Biochemist: The target is a Nif11 domain-containing protein from Bacteroidota, and the binder is a nanobody.

Target sequence: MAIDKAITFVKRATSESDFRKACYRAPSRESLLEEKGFTEVEFDDAINMQLVKCQTYEQAEVYQQIRMWFLSL

Starting design: QGQLVESGGGLVQPGGSLRLSCADAGSFSSAASLGWYRQAPGKERELVARIMILGDIDYADFVKGRFTISRDNAKSTLYLQMNSLKPEDTAMYYCAKKEVISPYSAVDYWGQGTRVTVSA

Folding the sequences together gives this model.
């Protein structure tokens, strides 16, 4: 499912600086999503799935920052 | 147009150093990235260095450890410390800001540029 790809993307973006840098160099966010095989809606769903699992404000802040990073691409 | 003002350019000999500054009359708090680009005559504008929203720093390959990007949040100022300068670094240097809420552009605001000339 495409949601599984979005979840993997979110996890890599959270933990891997080189992964984030490579994404930022893509020609556009639309082309990156096409390459990775998921939609912006599926990205948002993946973020929300991670947020539901958070036990602290600090954990949740990480995913809010990843959301903001994704919007900046 | 943002309100980005570069300074610190000039004429310097090979091997010399310069520190470029970029003051933002607005706020850095909304920036997705802050960076330096350069353009030599007859060439396309190219990334030199940028600081991204999560604190990642991305240097162009040609920098090879010679330049260091930094920021002073209290002064809303971005810096580029340029060491071991070479004639090939001669270019117009531009400060650049990307806003978070602008998903269709690599840079939203450019400064007017500061000239760096490295000559023997």
């Amino acid at each position: 499912m495409a949601i599984d790809k979005a979840i993997t993307f979110v996890k890599r973006a959270t933990s891997e600086s080189d992964f984030r840098k490579a994404c930022y160099r893509a020609p556009s966010r639309e082309s990156l999503l096409e390459e990775k095989g998921f939609t912006e809606v599926e990205f948002d769903d993946a973020i929300n799935m991670q947020l539901v699992k958070c036990q602290t404000y600090e954990q949740a802040e990480v995913y809010q920052q990843i959301r903001m990073w994704f919007l900046s691409l | 147009q943002g309100q980005l003002v570069e300074s610190g350019g000039g004429l310097v000999q090979p091997g010399g150093s310069l520190r470029l500054s970029c003051a933002d009359a607005g706020s850095f708090s909304s920036a997705a990235s802050l960076g330096w680009y350069r353009q030599a005559p007859g060439k396309e504008r190219e990334l030199v260095a940028r600081i991204m929203i999560l604190g990642d720093i991305d240097y162009a390959d040609f920098v090879k450890g010679r330049f260091t990007i930094s920021r002073d949040n209290a002064k809303s100022t971005l810096y580029l410390q340029m060491n071991s300068l070479k004639p090939e670094d001669t270019a117009m240097y531009y400060c650049a800001k990307k806003e978070v809420i602008s998903p269709y552009s690599a840079v939203d605001y450019w400064g007017q540029g500061t000239r760096v000339t490295v000559s023997a």

How does this design sit on the target?

Structural biologist: It has no binding position that can be trusted. All the structures and outcomes here are computed predictions, not laboratory measurements. Residues are numbered sequentially along each chain, without an antibody numbering scheme.

Biochemist: What happens with I53Y/Y104K, in the binder's CDR2 and CDR3 loops?

Structural biologist: Neither old residue has assignable contacts. The variant ranks better and becomes the running best. Binder Y53 hydrogen-bonds to target Q65 and rests against M68, W69 and S72, while binder K104 finds no consistent partner. An aromatic ring with a polar tip plausibly suits this mixed patch, though either substitution could contribute.

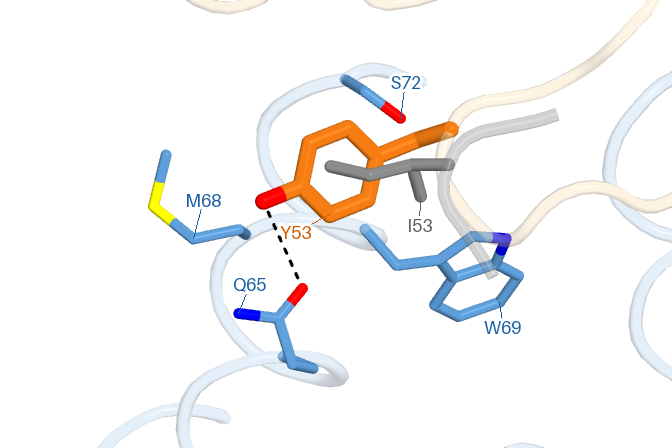
I53Y beside target Q65, M68, W69 and S72, with the old side chain gray, the new one orange and target residues blue. Here and below, any dashes link polar atoms that lie close in one sampled model; some don't hold up in repeat predictions, and the text doesn't count them.

Biochemist: And R50Y/Y53H, both in CDR2?

Structural biologist: Binder R50 hydrogen-bonds to the backbone of target Y24, and binder Y53 covers the patch just described. This ranks worse, with no reliable placement. Losing arginine's hydrogen bond or tyrosine's reach could be responsible.

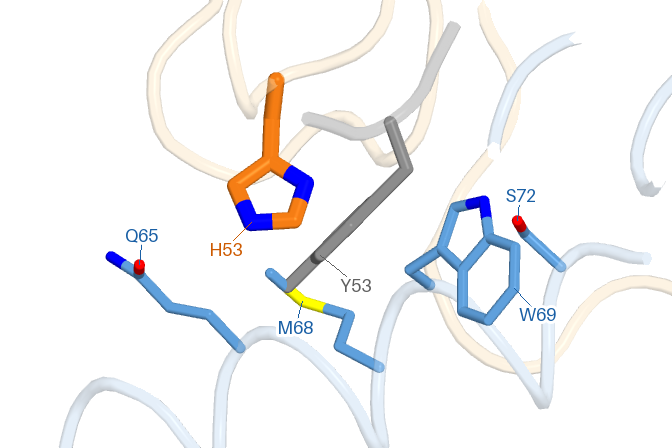
Y53H with target Q65, M68, W69 and S72.

Biochemist: What about L54F/I57L in the same loop?

Structural biologist: Binder L54 lies against target R20 and W69, and binder I57 grazes target K21. The pair is predicted to be damaging, and the binder's position becomes uncertain. Phenylalanine may be too bulky, but its effect isn't isolated.

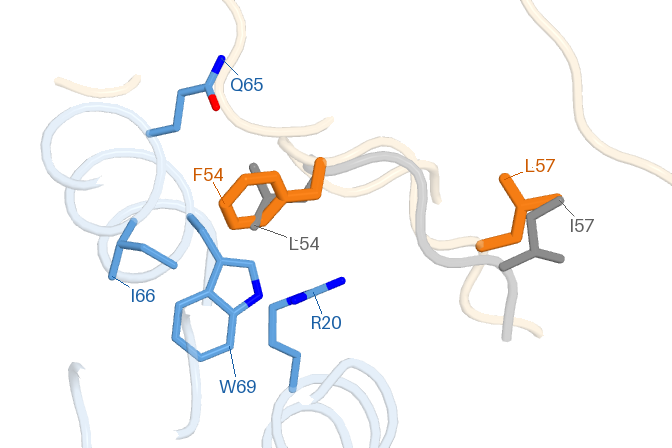
L54F/I57L with target R20, Q65, I66 and W69.

Biochemist: How does A32G in CDR1 fare?

Structural biologist: The alanine rests on target S72. The variant ranks about the same and isn't kept. Glycine only brushes target Y24 and S72, and the binder shifts. It gains contacts with target K21 and a backbone hydrogen bond involving target Y24, while binder D56 loses its hold on Y24. Those changes may cancel out.

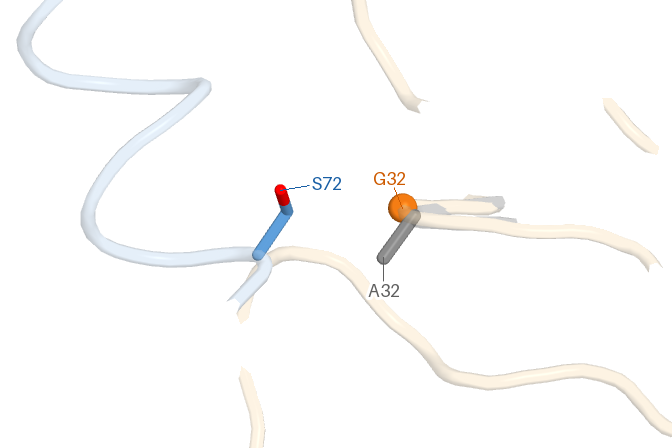
A32G beside target S72.

Biochemist: What does Y53A do on its own?

Structural biologist: It removes the ring and hydroxyl that meet target Q65, M68, W69 and S72. The design ranks worse and has no dependable position. This single substitution shows that the tyrosine matters in the predictions, presumably because a methyl group cannot span that patch.

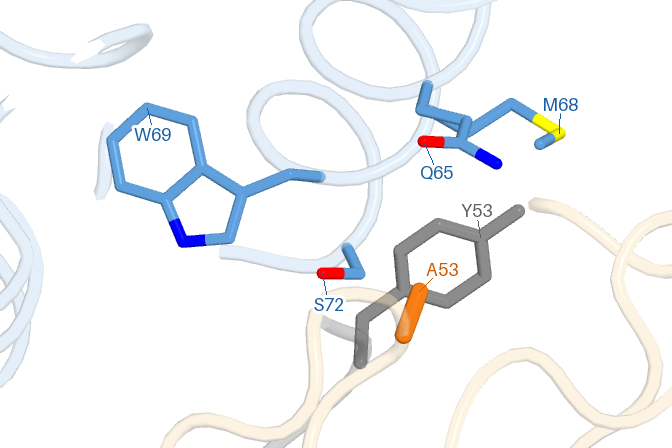
Y53A with target Q65, M68, W69 and S72.

Biochemist: And Y53I/L54F?

Structural biologist: Both old residues touch target W69, with the tyrosine also bonding to Q65 and the leucine meeting R20. This ranks worse, leaving the placement unresolved. Hydrophobic character alone seems insufficient for these positions.

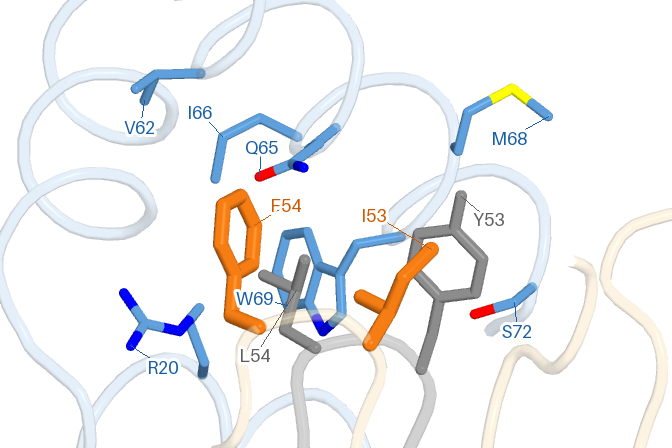
Y53I/L54F with target residues including R20, Q65, M68 and W69.

Biochemist: What about D56S, further along CDR2?

Structural biologist: The aspartate forms a salt bridge with target R20, hydrogen-bonds to S17 and Y24, and lies against K21 and Y24. Serine ranks far worse, and no convincing complex emerges. Being shorter and neutral, it probably cannot sustain that network on a positively charged surface.

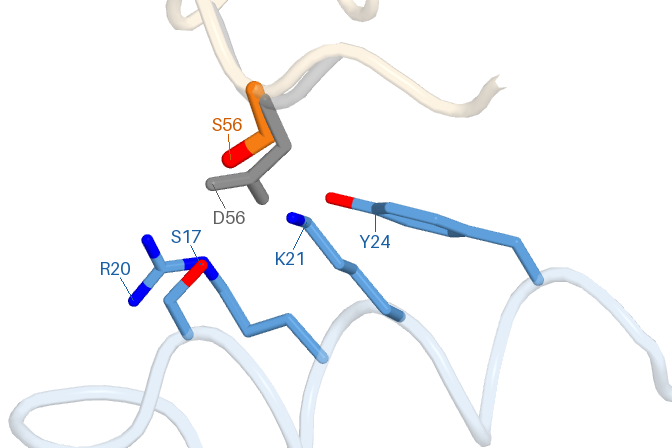
D56S laid onto the earlier design's pose, with target S17, R20, K21 and Y24.

Biochemist: How about Y53V/L54Y?

Structural biologist: That replaces the tyrosine facing target Q65, M68, W69 and S72, and the leucine facing R20 and W69. It is predicted to be severely damaging, with no trustworthy contacts to inspect. Apparently a tyrosine at binder position 54 cannot stand in for one at 53.

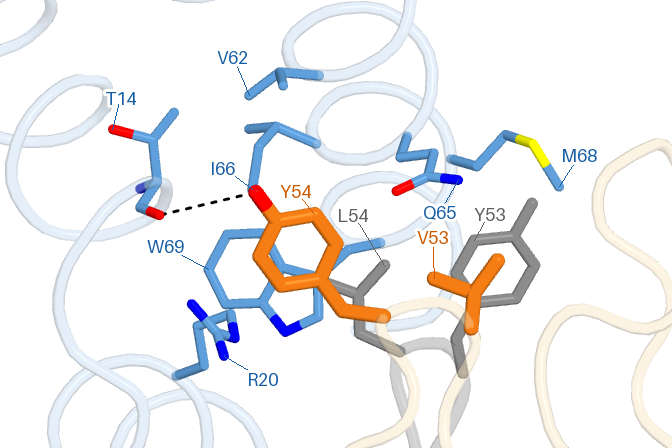
Y53V/L54Y with target residues including R20, Q65, M68 and W69.

Biochemist: What happens with S33Q in CDR1?

Structural biologist: The serine has no persistent target contact. Glutamine ranks better and joins the running best. It hydrogen-bonds to the backbone of target S72, and binder K98 in CDR3 gains a bond to that backbone too. The longer side chain likely bridges a gap that serine cannot.

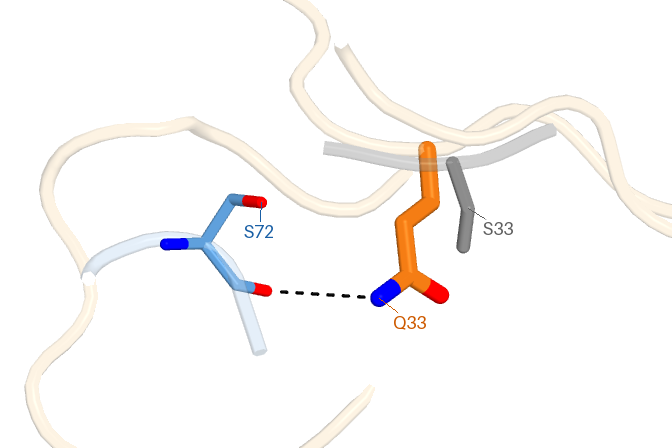
S33Q beside target S72.

Biochemist: And L54Y by itself?

Structural biologist: The leucine now nestles against target R20, Q65 and W69. Tyrosine ranks worse. It keeps those partners and adds target I66, so the contacts alone don't explain the drop. Its larger, more polar ring may fit less comfortably.

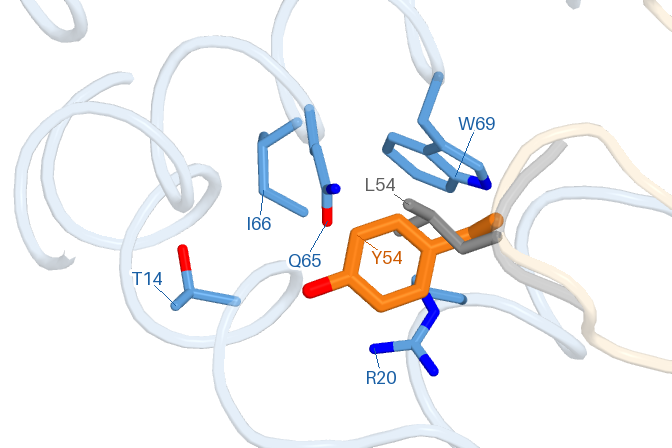
L54Y with target T14, R20, Q65, I66 and W69.

Biochemist: What does D56Y do?

Structural biologist: The aspartate pairs with the charge of target R20, and both touches and hydrogen-bonds to Y24. The variant ranks far worse and cannot be placed reliably. With both a small and a large neutral replacement faring badly, the compact, negatively charged side chain looks important.

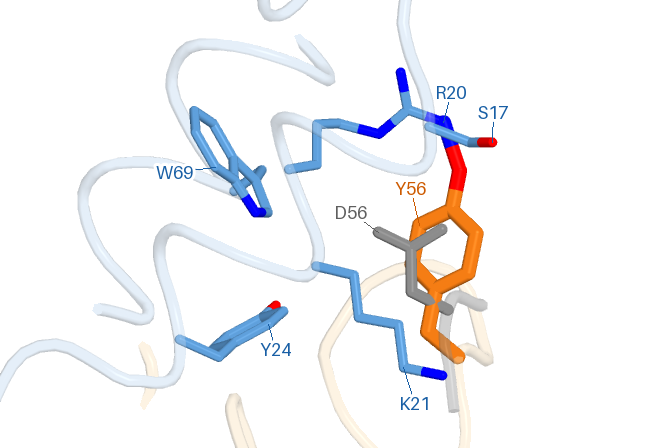
D56Y with target S17, R20, K21, Y24 and W69.

Biochemist: What about Y53I/P103T?

Structural biologist: Binder Y53 bonds to target Q65 and leans on M68 and W69, while P103 in CDR3 skims target R29. Together the substitutions are predicted to be very damaging, and the binding position becomes unclear. Losing tyrosine is the likelier cause, given Y53A, though replacing proline could also loosen CDR3.

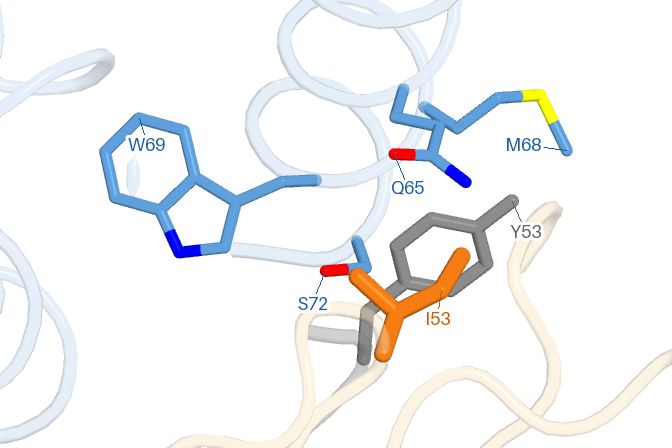
Y53I with target Q65, M68, W69 and S72.

Biochemist: How does A32G fare now that the binder carries Q33?

Structural biologist: Here the alanine makes only light contact with target S72. This time glycine ranks better and is carried forward. Its own contact stays light, while target R25 loses both a salt bridge with binder D58 and a close approach to the like-charged binder R50. That trade doesn't clearly explain the gain. Glycine's flexibility may help only alongside the neighboring glutamine.

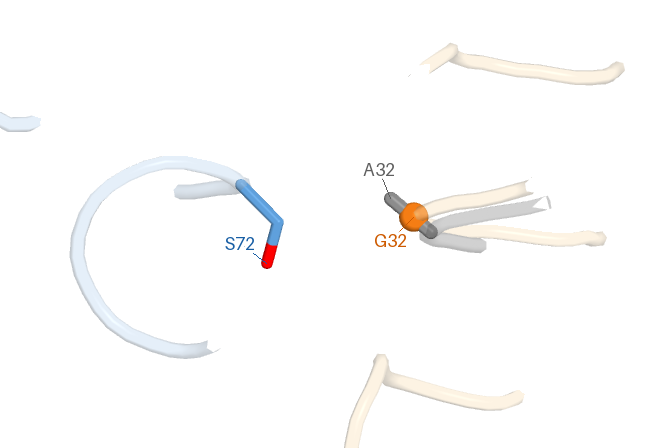
A32G next to target S72.

Biochemist: And how does L54Y fare now that the binder carries G32?

Structural biologist: The leucine still sits against target R20, Q65 and W69. The variant ranks far worse than the running best. Tyrosine again keeps those partners and adds target I66, so the contacts leave the loss unexplained. Both results suggest that this spot suits a branched aliphatic side chain better than a broad ring, even one that touches more of the target.

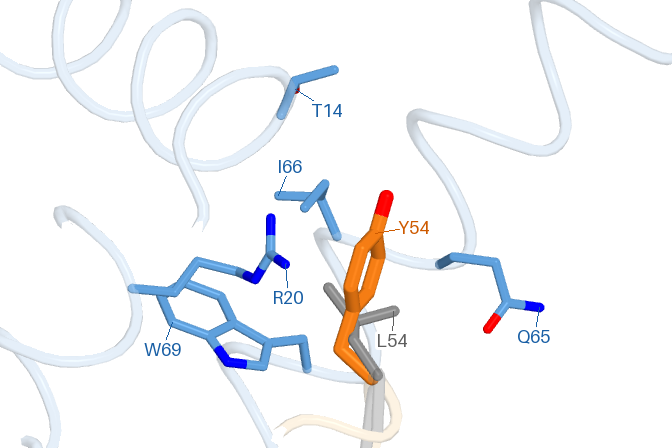
L54Y beside target T14, R20, Q65, I66 and W69.

Biochemist: What about S30R/I57M, across CDR1 and CDR2?

Structural biologist: Binder S30 has no regular partner, and I57 just reaches target K21. The pair is predicted to be advantageous, so both enter the running best. Arginine likewise finds no steady partner and methionine still only grazes K21, but binder D58 regains its salt bridge with target R25. The benefit may be indirect, and neither substitution can be credited alone.

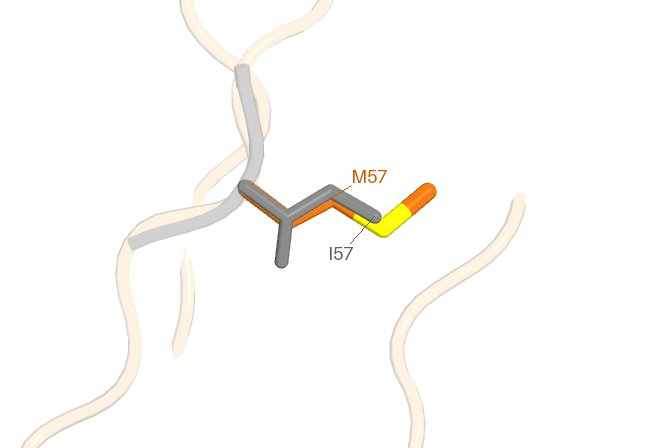
I57M, with no target residue close enough to be drawn.

Biochemist: What happens with M52Y/S105T?

Structural biologist: M52 in CDR2 lies against target Y24, and S105 in CDR3 brushes target S28, R29, E30 and L73. The variant ranks far worse. The new tyrosine still meets Y24, while the threonine has no lasting contact. Binder V100 gains contact with target L71 and S72, but binder R50 loses its bond to the Y24 backbone, and binder D58 lets go of Y24 and R25. The rigid ring may displace its neighbors where flexible methionine fits.

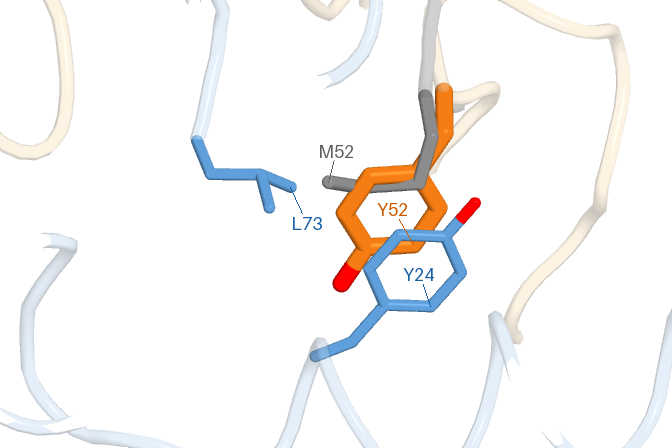
M52Y with target Y24 and L73.

Biochemist: And K104Y/S105T, both in CDR3?

Structural biologist: The lysine has no stable contact, and the serine has those same glancing ones. The pair is predicted to be tolerated, ranking about level, and isn't kept. Tyrosine finds no steady partner, and threonine only skims target L73. This points toward M52Y as the problem in the previous variant, and toward I53Y as the useful half of I53Y/Y104K.

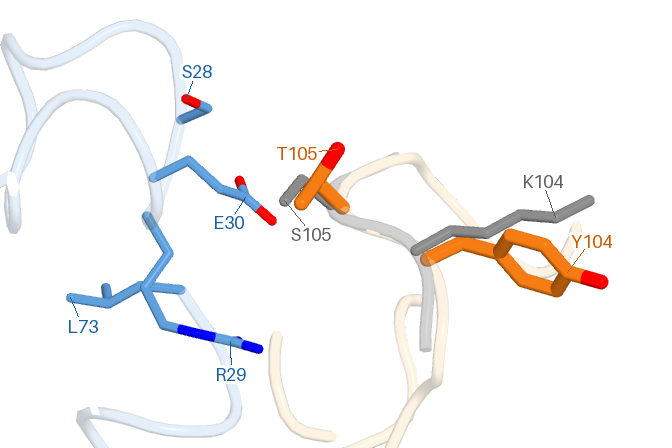
K104Y/S105T with target S28, R29, E30 and L73.

Biochemist: What about V107S, also in CDR3?

Structural biologist: The valine doesn't consistently reach the target. The ranking is essentially unchanged, so the running best stands. Serine makes no regular contact either, which may explain the tolerance. Binder V100 picks up target L71 and S72 without evident benefit.

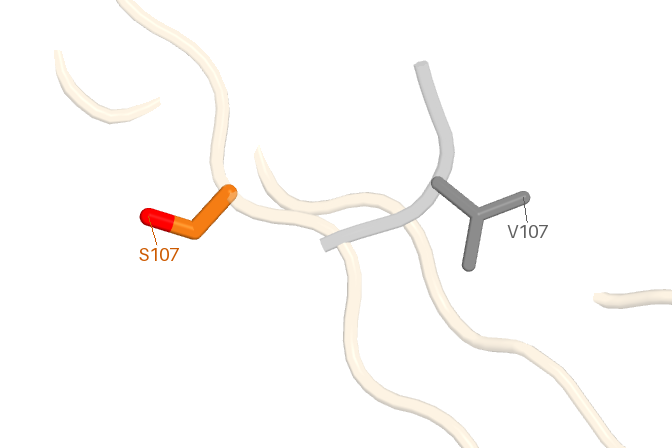
V107S, with the old binder laid onto the new pose and no target residue near enough to be drawn.

Biochemist: How does Q33G/Y53I fare?

Structural biologist: The glutamine bonds to the backbone of target S72, and the tyrosine engages Q65, M68 and W69. Replacing both ranks far worse. Glycine has no steady contact, and isoleucine keeps M68 and W69 but loses Q65. The binder shifts, gaining hydrogen bonds to target S17 and K21 while binder R50 and D56 lose theirs to target Y24. Removing two polar anchors probably lets the interface slide.

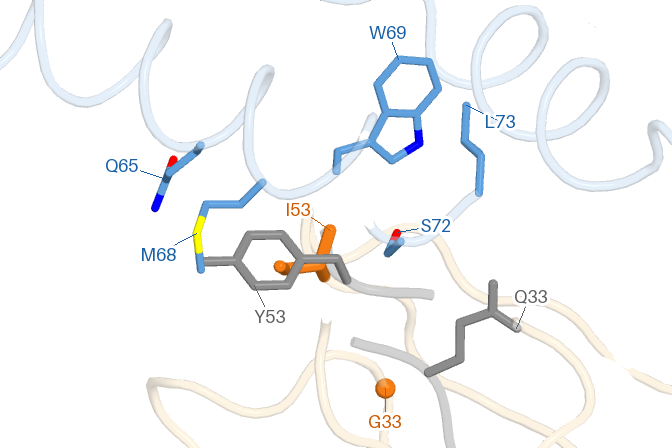
Q33G/Y53I with target Q65, M68, W69, S72 and L73.

Biochemist: Which design is best overall?

Structural biologist: The one carrying S30R/A32G/S33Q/I53Y/I57M/Y104K. It ranks far better than the start, and its interface is predicted with confidence.

Final design: QGQLVESGGGLVQPGGSLRLSCADAGSFSRAGQLGWYRQAPGKERELVARIMYLGDMDYADFVKGRFTISRDNAKSTLYLQMNSLKPEDTAMYYCAKKEVISPKSAVDYWGQGTRVTVSA

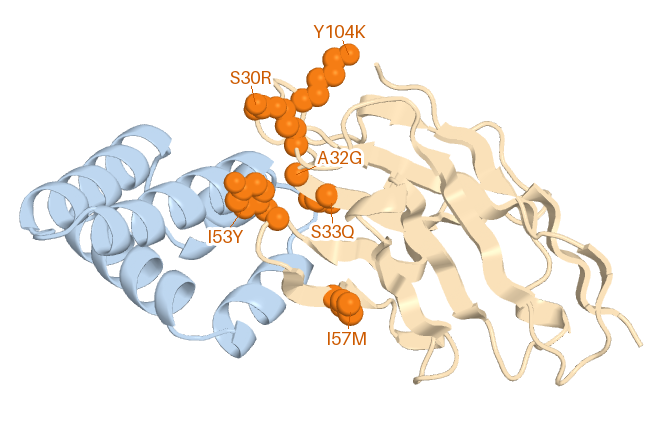
The whole final complex, with the target pale blue, the binder pale orange and side chains that differ from the start as orange spheres.

Biochemist: So what does this target want from a binder?

Structural biologist: The predictions favor an interface carried by CDR2. They prefer tyrosine at 53, bonding to target Q65 and covering M68 and W69; leucine at 54, against target R20, Q65 and W69; and aspartate at 56, pairing with target R20 and bonding to Y24. Binder R50, M52 and D58 gather around target Y24, with D58 also countering the charge of target R25, although no variant isolates those three.

At the target's C-terminal end, the predictions favor long hydrogen-bond donors: binder Q33 reaches the backbone of S72, and binder K98 that of S72 and L73. Binder V100 adds hydrophobic contact with target M68. Glycine at binder position 32 helps depending on context, while 104, 105 and 107 appear more permissive. The predictions argue against replacing the tyrosine at 53, removing the charge at 56, and putting an aromatic ring at 54 or, probably, at 52.